# Swapping antibody side chains against an acidic face of GXX53_01210

The surface this antibody covers is rich in aspartate and glutamate, mostly on loops, with hydrophobic and aromatic side chains among them. It belongs to the UPF0473 protein GXX53_01210 from a Tissierellia bacterium. All structures and binding outcomes here are computed, and none has been measured.

Target sequence: MRDKIVLLDEMGNEVEFEVVMKFGLDDSDYAVLLPVDDLENEMFLRFEIDENGKPILVPLDEYDKEYEVVKETYEEFKRERLQ

Starting antibody Fv: VH: EVQLQQSGAELVKPGASVKLSCTASGFSHIATISHWVKQRPEQGLEWIGRIDLRSGIKKYDPKFQGKATITADTSSNSAYLQLSSLTSEDTAVYYCSRDALRYFMAYWGQGTLVTVSA VL: DIQMTQSPSSLSASLGGKVTITCKASQDVGNRVAWYQHKPGKGPRLLIHYASKLAPGIPSRFSGSGSGRDYSFSISNLEPEDIATYYCLQRGPPLTFGGGTKLEIK

This is the structural model for those sequences.
Amino acid sequence: MRDKIVLLDEMGNEVEFEVVMKFGLDDSDYAVLLPVDDLENEMFLRFEIDENGKPILVPLDEYDKEYEVVKETYEEFKRERLQ
Amino acid sequence: EVQLQQSGAELVKPGASVKLSCTASGFSHIATISHWVKQRPEQGLEWIGRIDLRSGIKKYDPKFQGKATITADTSSNSAYLQLSSLTSEDTAVYYCSRDALRYFMAYWGQGTLVTVSA
Amino acid sequence: DIQMTQSPSSLSASLGGKVTITCKASQDVGNRVAWYQHKPGKGPRLLIHYASKLAPGIPSRFSGSGSGRDYSFSISNLEPEDIATYYCLQRGPPLTFGGGTKLEIK
């Protein structure tokens, strides 16, 4: 059973996700989430601390090199699990 | 209520520049990708480029490099499109669009008509 | 650049009928395709994202499918409000729209 997490969307509404994987890379921690109603479209996020010291998840920009590295790392881990 | 409000219509002369604005209201900080799209009269939609308001990272369609400059002001939750060296080819309606957390280009402004006329 | 070849450029159909519009990508786009409705004087409206998923508030008579390079969009039980131009979009970079399909109801 995968852990679940709730994020707030752009309008402040709660949206539920399943946590597929968490891992560290370099000096950052990342999460891979699936919306509970869309199990084919992984989202890639970075853990951050907001201005009030509260932990938050920030979606990665898919046009950024960081996204490519994180996605590749996830796919590599996913392949290892299947073996 | 989420809304993208664009600046008013522009009538400008060839060779001038114009700066269009798009202000978001009702958005939280999570949806930070803003796009600009062009539609010439009786033509389809053309993507100009985008900016991430959070990081400042920009991407443009190569056809608009040198013509378009996209900027943002995170404090006002606004994005801007500047068009330089205007010609008749720049006469069009310009739309802004914003990503949602889960949906690409989910919110759109009403459009701003730019008319370039001697 | 990835081209999206949208067909047909226009079509006419009867109320209550069904229409299908296609987009063919010049290369595999991994289901990162969206479909938009555009009416004059308004901003485009997202109908379908990720090839087949309905956007919030969109009636189920709109649908999408496809994979790889070949994508389809359908409207069933056509209503007068469906008179519009429809566009596919692949999310790049750079992002490219199909040429559009103007739908008329006869």

Numbering runs sequentially along each chain. Binder residues are marked heavy or light, and all others are the target's. Each design is compared with the baseline, the best design so far.

## Heavy Y107→R and light Y50→G

Heavy Y107 rests against target E10 and hydrogen-bonds to it, while light Y50 lies against N41. Could these swaps give the binder a tighter hold?

Result: No, the predicted hold is looser, and the baseline stays. Heavy R107 touches M11 instead of pairing with E10, light G50 makes no lasting contact, and heavy S28 and I30 lose contact with D9. The added charge apparently fails to make up for the two rings.

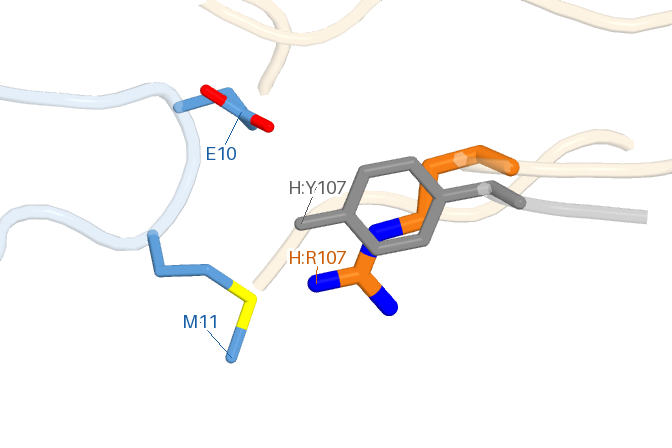
Heavy Y107→R near E10 and M11, with the old side chain gray, the new one orange and target residues blue. The close-ups each come from a single predicted structure, whose polar contacts are dashed; the text goes by what most predictions agree on, which may be fewer bonds.

## Heavy S28→N and heavy I30→H

Heavy S28 hydrogen-bonds to the backbone of target D9 and E10. Heavy I30 sits against both and against P59. Do these swaps help or hurt?

Result: Neither. Predicted binding is similar, so the baseline stays. Heavy N28 keeps the backbone-to-backbone bond with E10 and bonds to M11's backbone, while heavy H30 bonds to L8's backbone and still touches D9 and P59. New bonds seem to offset lost ones.

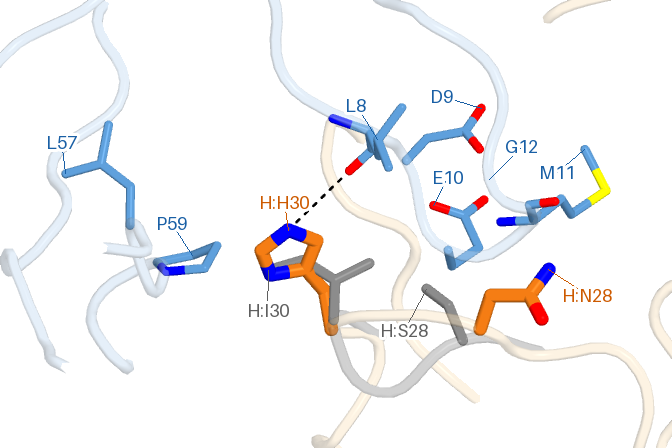
Heavy S28→N and I30→H beside target L8 through G12 and P59.

## Heavy D52→L and light L95→E

Heavy D52 sits close to the like-charged target D61, and light L95 touches Y63. Do these swaps make a better, worse or equivalent binder?

Result: A far worse binder is predicted, and both swaps are dropped. The model finds no reliable placement, leaving no contacts to inspect. A new carboxylate facing an acidic target may outweigh the repulsion removed, but either swap could be responsible.

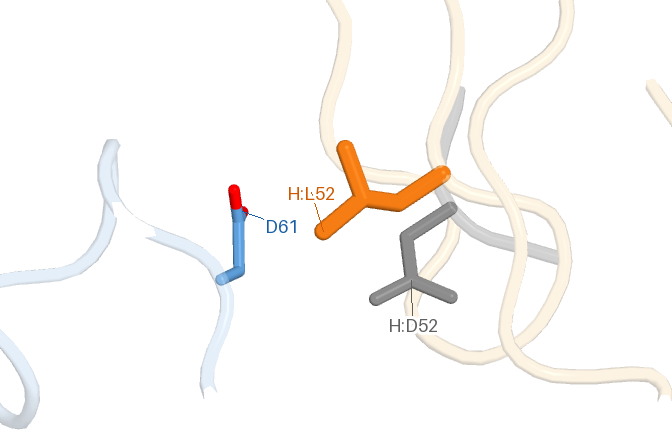
Heavy D52→L beside target D61.

## Heavy F27→N and heavy R50→F

Heavy F27 leans on target E10. Heavy R50 forms a salt bridge with D61 and lies against Y63. Would you expect these swaps to loosen the hold?

Result: Yes, the predicted hold is far looser, with no dependable binding geometry, so the baseline stands. Phenylalanine cannot replace the salt bridge, and removing the ring at heavy 27 may also unsettle that loop.

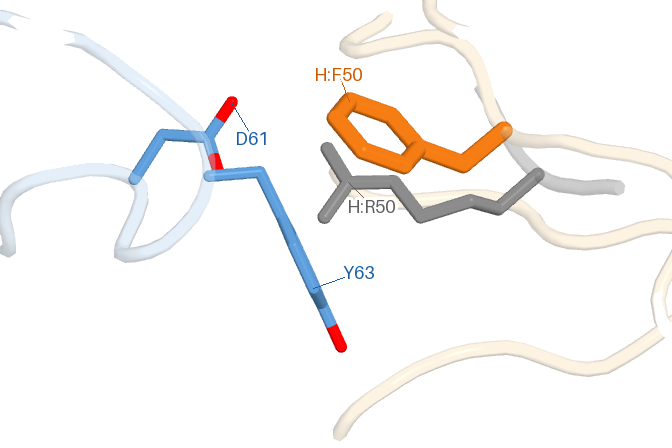
Heavy R50→F with target D61 and Y63.

## Heavy R102→I and light R91→T

Heavy R102 pairs with target D37 and lies across F17 and P35. Light R91 pairs with E62, and its backbone bonds to Y63. Does binding survive these swaps intact?

Result: No, predicted binding weakens sharply, and neither is kept. The complex cannot be modelled with confidence. Removing positive partners from two acidic loops at once is a plausible cause.

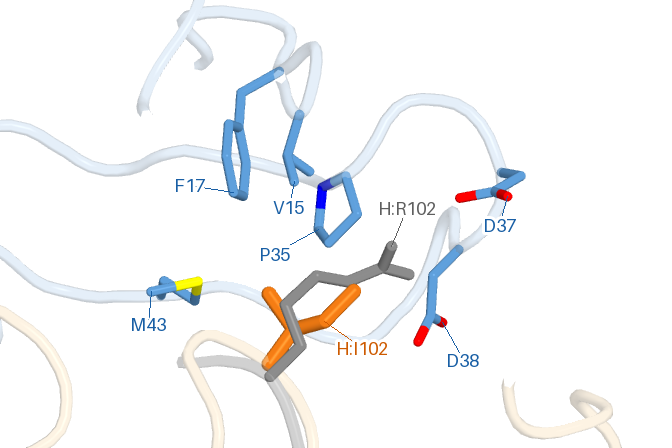
Heavy R102→I among target F17, P35, D37 and M43.

## Heavy R50→L and light P93→G

Heavy R50 pairs with target D61, and both it and light P93 touch Y63. Could these swaps tighten the hold?

Result: No, the computed hold is looser, and the baseline remains. Heavy L50 still meets Y63 but offers D61 no charge, and light G93 only grazes the ring. Light R91 also loses its backbone bond to Y63, suggesting that nonpolar contact alone is not enough here.

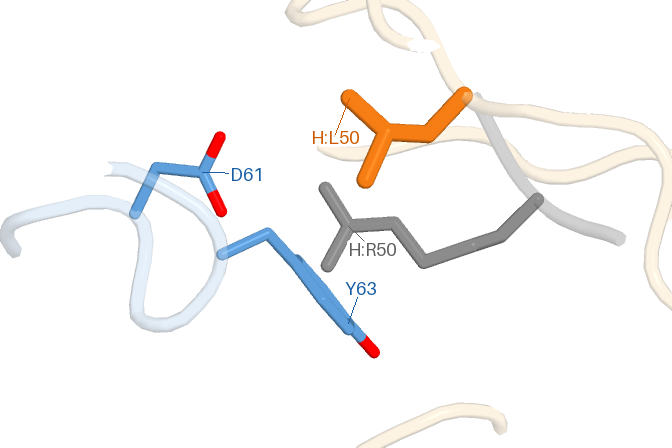
Heavy R50→L next to target D61 and Y63.

## Heavy S28→T and light L95→A

Heavy S28 bonds to the backbone of target D9 and E10, while light L95 presses on Y63. Do these swaps hurt or help?

Result: They help in the prediction, and both enter the baseline. Heavy T28 keeps bonding to D9 and E10 and adds contact with M11, while light A95 only brushes Y63. Threonine retains the hydroxyl and adds a methyl, which may improve the fit, though the smaller alanine could also contribute.

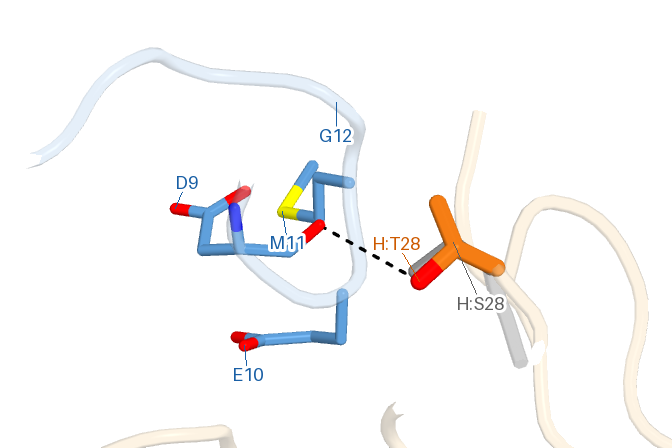
Heavy S28→T beside target D9, E10, M11 and G12.

## Light V33→L and light R91→H

Light V33 has no consistent target contact. Light R91 makes a salt bridge to E62 and a backbone bond to Y63. Is the swapped design better, worse or equivalent?

Result: It is a better predicted binder and becomes the baseline. Light H91 hydrogen-bonds to E62 and keeps the Y63 bond, while light L33 stays off the target. Light Y50 gains a bond to E62, and light K53 settles against D38. Hydrogen bonds can apparently stand in for this salt bridge, and the leucine may act indirectly.

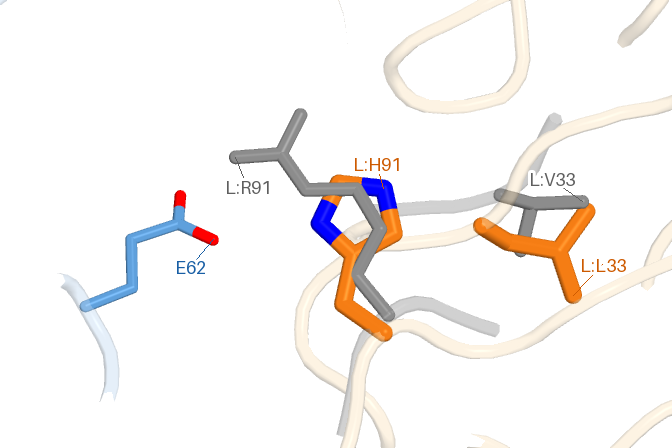
Light V33→L and R91→H, shown with target E62.

## Heavy R50→V and light K53→A

Heavy R50 pairs with target D61 and touches Y63, while light K53 pairs with D38. Would you expect these swaps to loosen the hold?

Result: Yes, the predicted hold is much looser, so the baseline is unchanged. No trustworthy arrangement of the complex emerges. Both swaps remove a positive charge from beside an aspartate, which probably explains the loss.

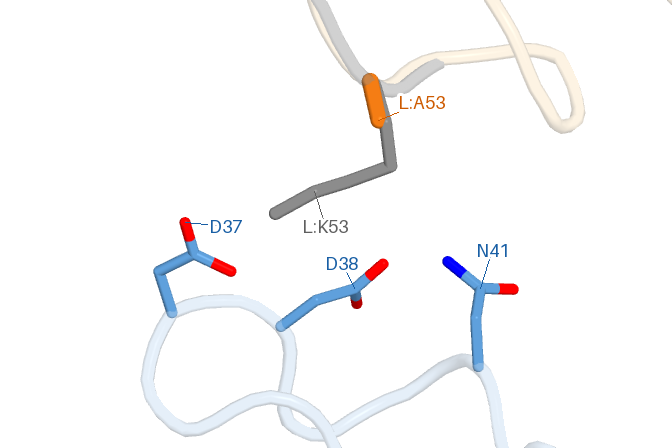
Light K53→A, laid onto the baseline's pose, near target D37, D38 and N41.

## Heavy I57→L and light Y50→N

Heavy I57 makes no regular contact with the target. Light Y50 touches N41 and hydrogen-bonds to E62. Does binding survive these swaps intact?

Result: Yes, and it is predicted to improve, making this the new baseline. Heavy L57 reaches D64, while light N50 keeps the N41 contact and bonds to D38 instead of E62. Light K53 loses its salt bridge to D38, so the amide may be taking over as that residue's partner. Either swap could supply the gain.

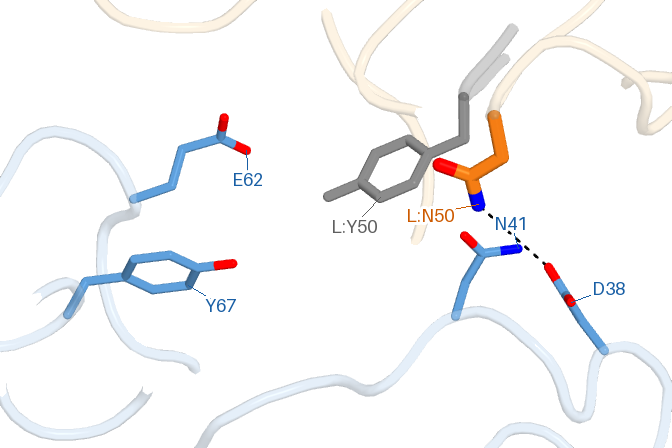
Light Y50→N among target D38, N41, E62 and Y67.

## Heavy R102→N and heavy F104→A

Heavy R102 pairs with target D37 and rests on P35, while heavy F104 touches Y63. Could these swaps strengthen the hold?

Result: No, the modelled hold is far looser, and both are discarded. Heavy N102 only skims F17, P35 and M43, heavy A104 loses contact, and light H91 no longer bonds to E62. The shorter side chains probably lack the reach, and asparagine also lacks the charge.

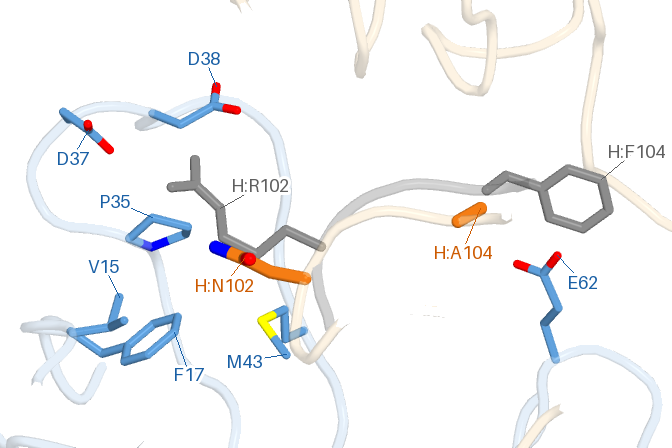
Heavy R102→N and F104→A with target F17, P35, D37, M43 and E62.

## Heavy L57→D and heavy A100→G

Heavy L57 rests against target D64, and heavy A100 just grazes E10. Do these swaps help or hurt?

Result: Neither, by prediction, so the baseline stays. Heavy G100 still grazes E10, and heavy D57 sits near the like charges of D61 and D64. Light K53 regains its salt bridge to D38, which may offset that repulsion and the small contact losses elsewhere.

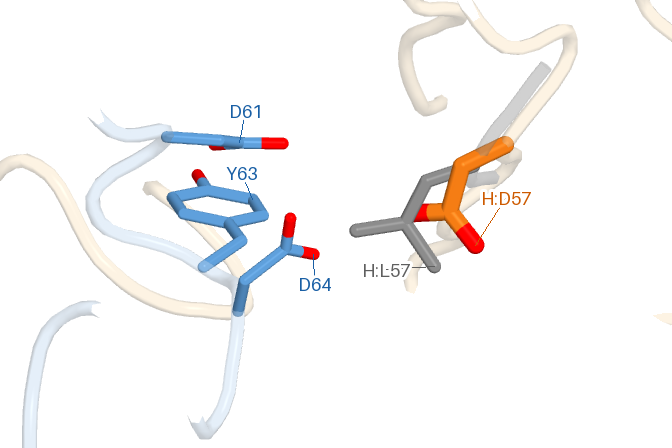
Heavy L57→D near target D61, Y63 and D64.

## Heavy T28→I and heavy F104→I

Heavy T28 bonds to the backbone of target D9 and E10 and touches M11. Heavy F104 lies against Y63. Do these swaps make a better, worse or equivalent binder?

Result: A worse binder is predicted, and neither is carried forward. Heavy I28 nestles against L8, D9 and E10 but can hydrogen-bond only through its backbone. Heavy I104 leaves Y63 and merely brushes E62. The missing hydroxyl and the missing ring are both plausible costs.

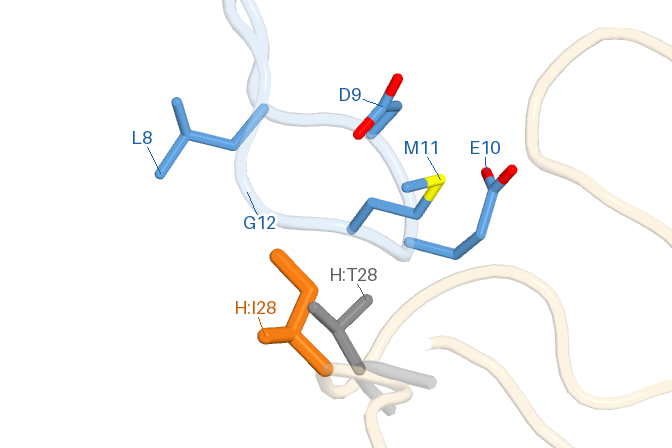
Heavy T28→I along target L8 through G12.

## Heavy G26→P and heavy R50→S

Heavy G26 makes only glancing contact with target E10, while heavy R50 engages D61 and Y63. Would you expect these swaps to loosen the hold?

Result: Yes, it loosens in the prediction, and the baseline stands. Heavy S50 loses the salt bridge and hardly reaches Y63. Heavy P26 sits clear of the target, heavy F27 loses E10, and heavy T28 loses its backbone-to-backbone bond there. Proline may distort that loop, adding to the cost of the missing arginine.

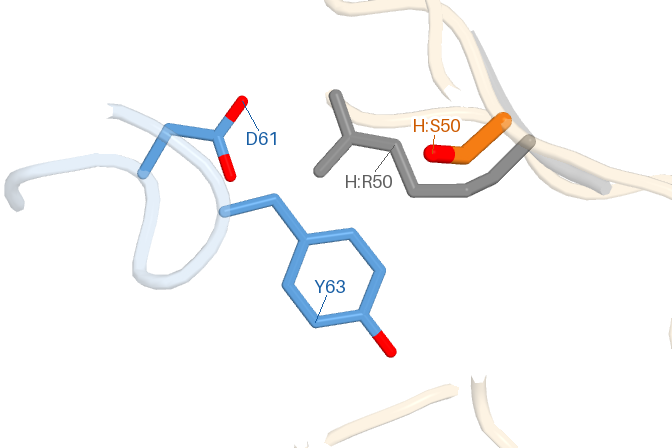
Heavy R50→S beside target D61 and Y63.

## Heavy I33→V and light P93→M

Heavy I33 only brushes target D61, and light P93 sits against Y63. Does binding survive these swaps intact?

Result: Yes, predicted binding is about the same, and the baseline is retained. Heavy V33 loses its marginal contact, while light M93 still covers Y63. Light R32 and K53 gain salt bridges to E68 and D38, but light A95 loses a backbone bond to Y63. Methionine seems an adequate nonpolar substitute for proline.

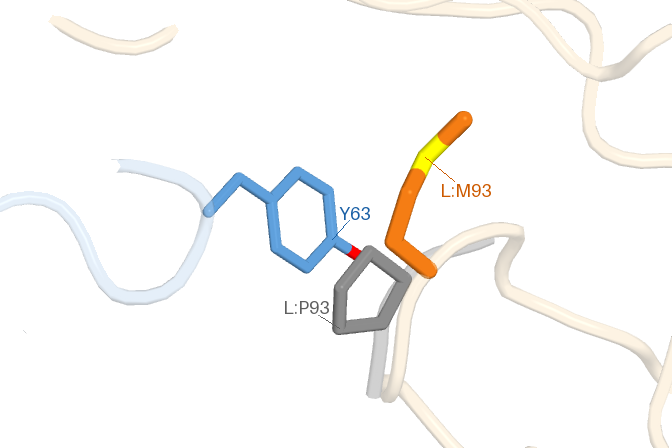
Light P93→M against target Y63.

## Heavy R102→S and light H91→Y

Heavy R102 engages target D37 and P35. Light H91 hydrogen-bonds to E62 and, through its backbone, to Y63. Could these swaps give a tighter hold?

Result: No, the predicted hold is far looser, and both are dropped. Heavy S102 loses the salt bridge, light Y91 scarcely meets E62, and heavy W47 and F104 lose contact with Y63. Light K53 picks up D37, seemingly without compensating. Serine is probably too short and uncharged, and tyrosine may be too bulky.

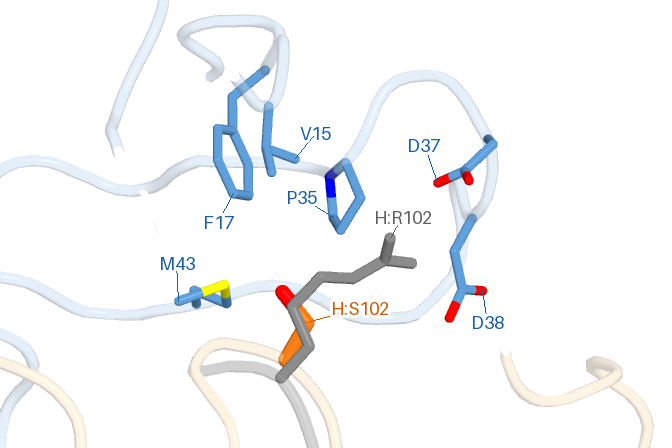
Heavy R102→S among target F17, P35, D37 and M43.

## The best design

The best design is the baseline reached with heavy I57→L and light Y50→N. It also carries heavy S28→T and light V33→L, R91→H and L95→A. It is predicted to bind far better than the start, with a confidently modelled interface.

Final sequence: VH: EVQLQQSGAELVKPGASVKLSCTASGFTHIATISHWVKQRPEQGLEWIGRIDLRSGLKKYDPKFQGKATITADTSSNSAYLQLSSLTSEDTAVYYCSRDALRYFMAYWGQGTLVTVSA VL: DIQMTQSPSSLSASLGGKVTITCKASQDVGNRLAWYQHKPGKGPRLLIHNASKLAPGIPSRFSGSGSGRDYSFSISNLEPEDIATYYCLQHGPPATFGGGTKLEIK

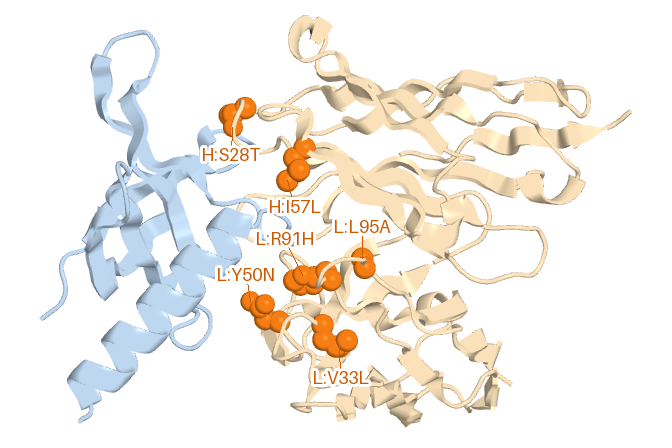
The final complex, with the target pale blue, the binder pale orange and side chains that differ from the start as orange spheres.

## What this target wants

The predictions favor arginine at heavy 50 and 102, where a long, positive side chain pairs with D61 or D37 and also lies against Y63 or P35. Every design replacing either is predicted to bind less well. Swaps always came in pairs, however, so individual effects remain inferences.

Along target D9 to M11, they favor a small hydrogen-bonding residue at heavy 28, with threonine in the best design, and retaining the rings of heavy F27 and Y107. Heavy L101 supplies contact with F17 and M43. Around Y63, they favor an aromatic at heavy 104, proline or methionine at light 93, and a small residue at light 95.

Some of the target's acids appear well served by hydrogen-bond donors, as with light H91 at E62 and light N50 at D38. The predictions argue against stripping out the key arginines, putting glutamate at light 95, or giving up side-chain contact with glycine at light 50 or 93.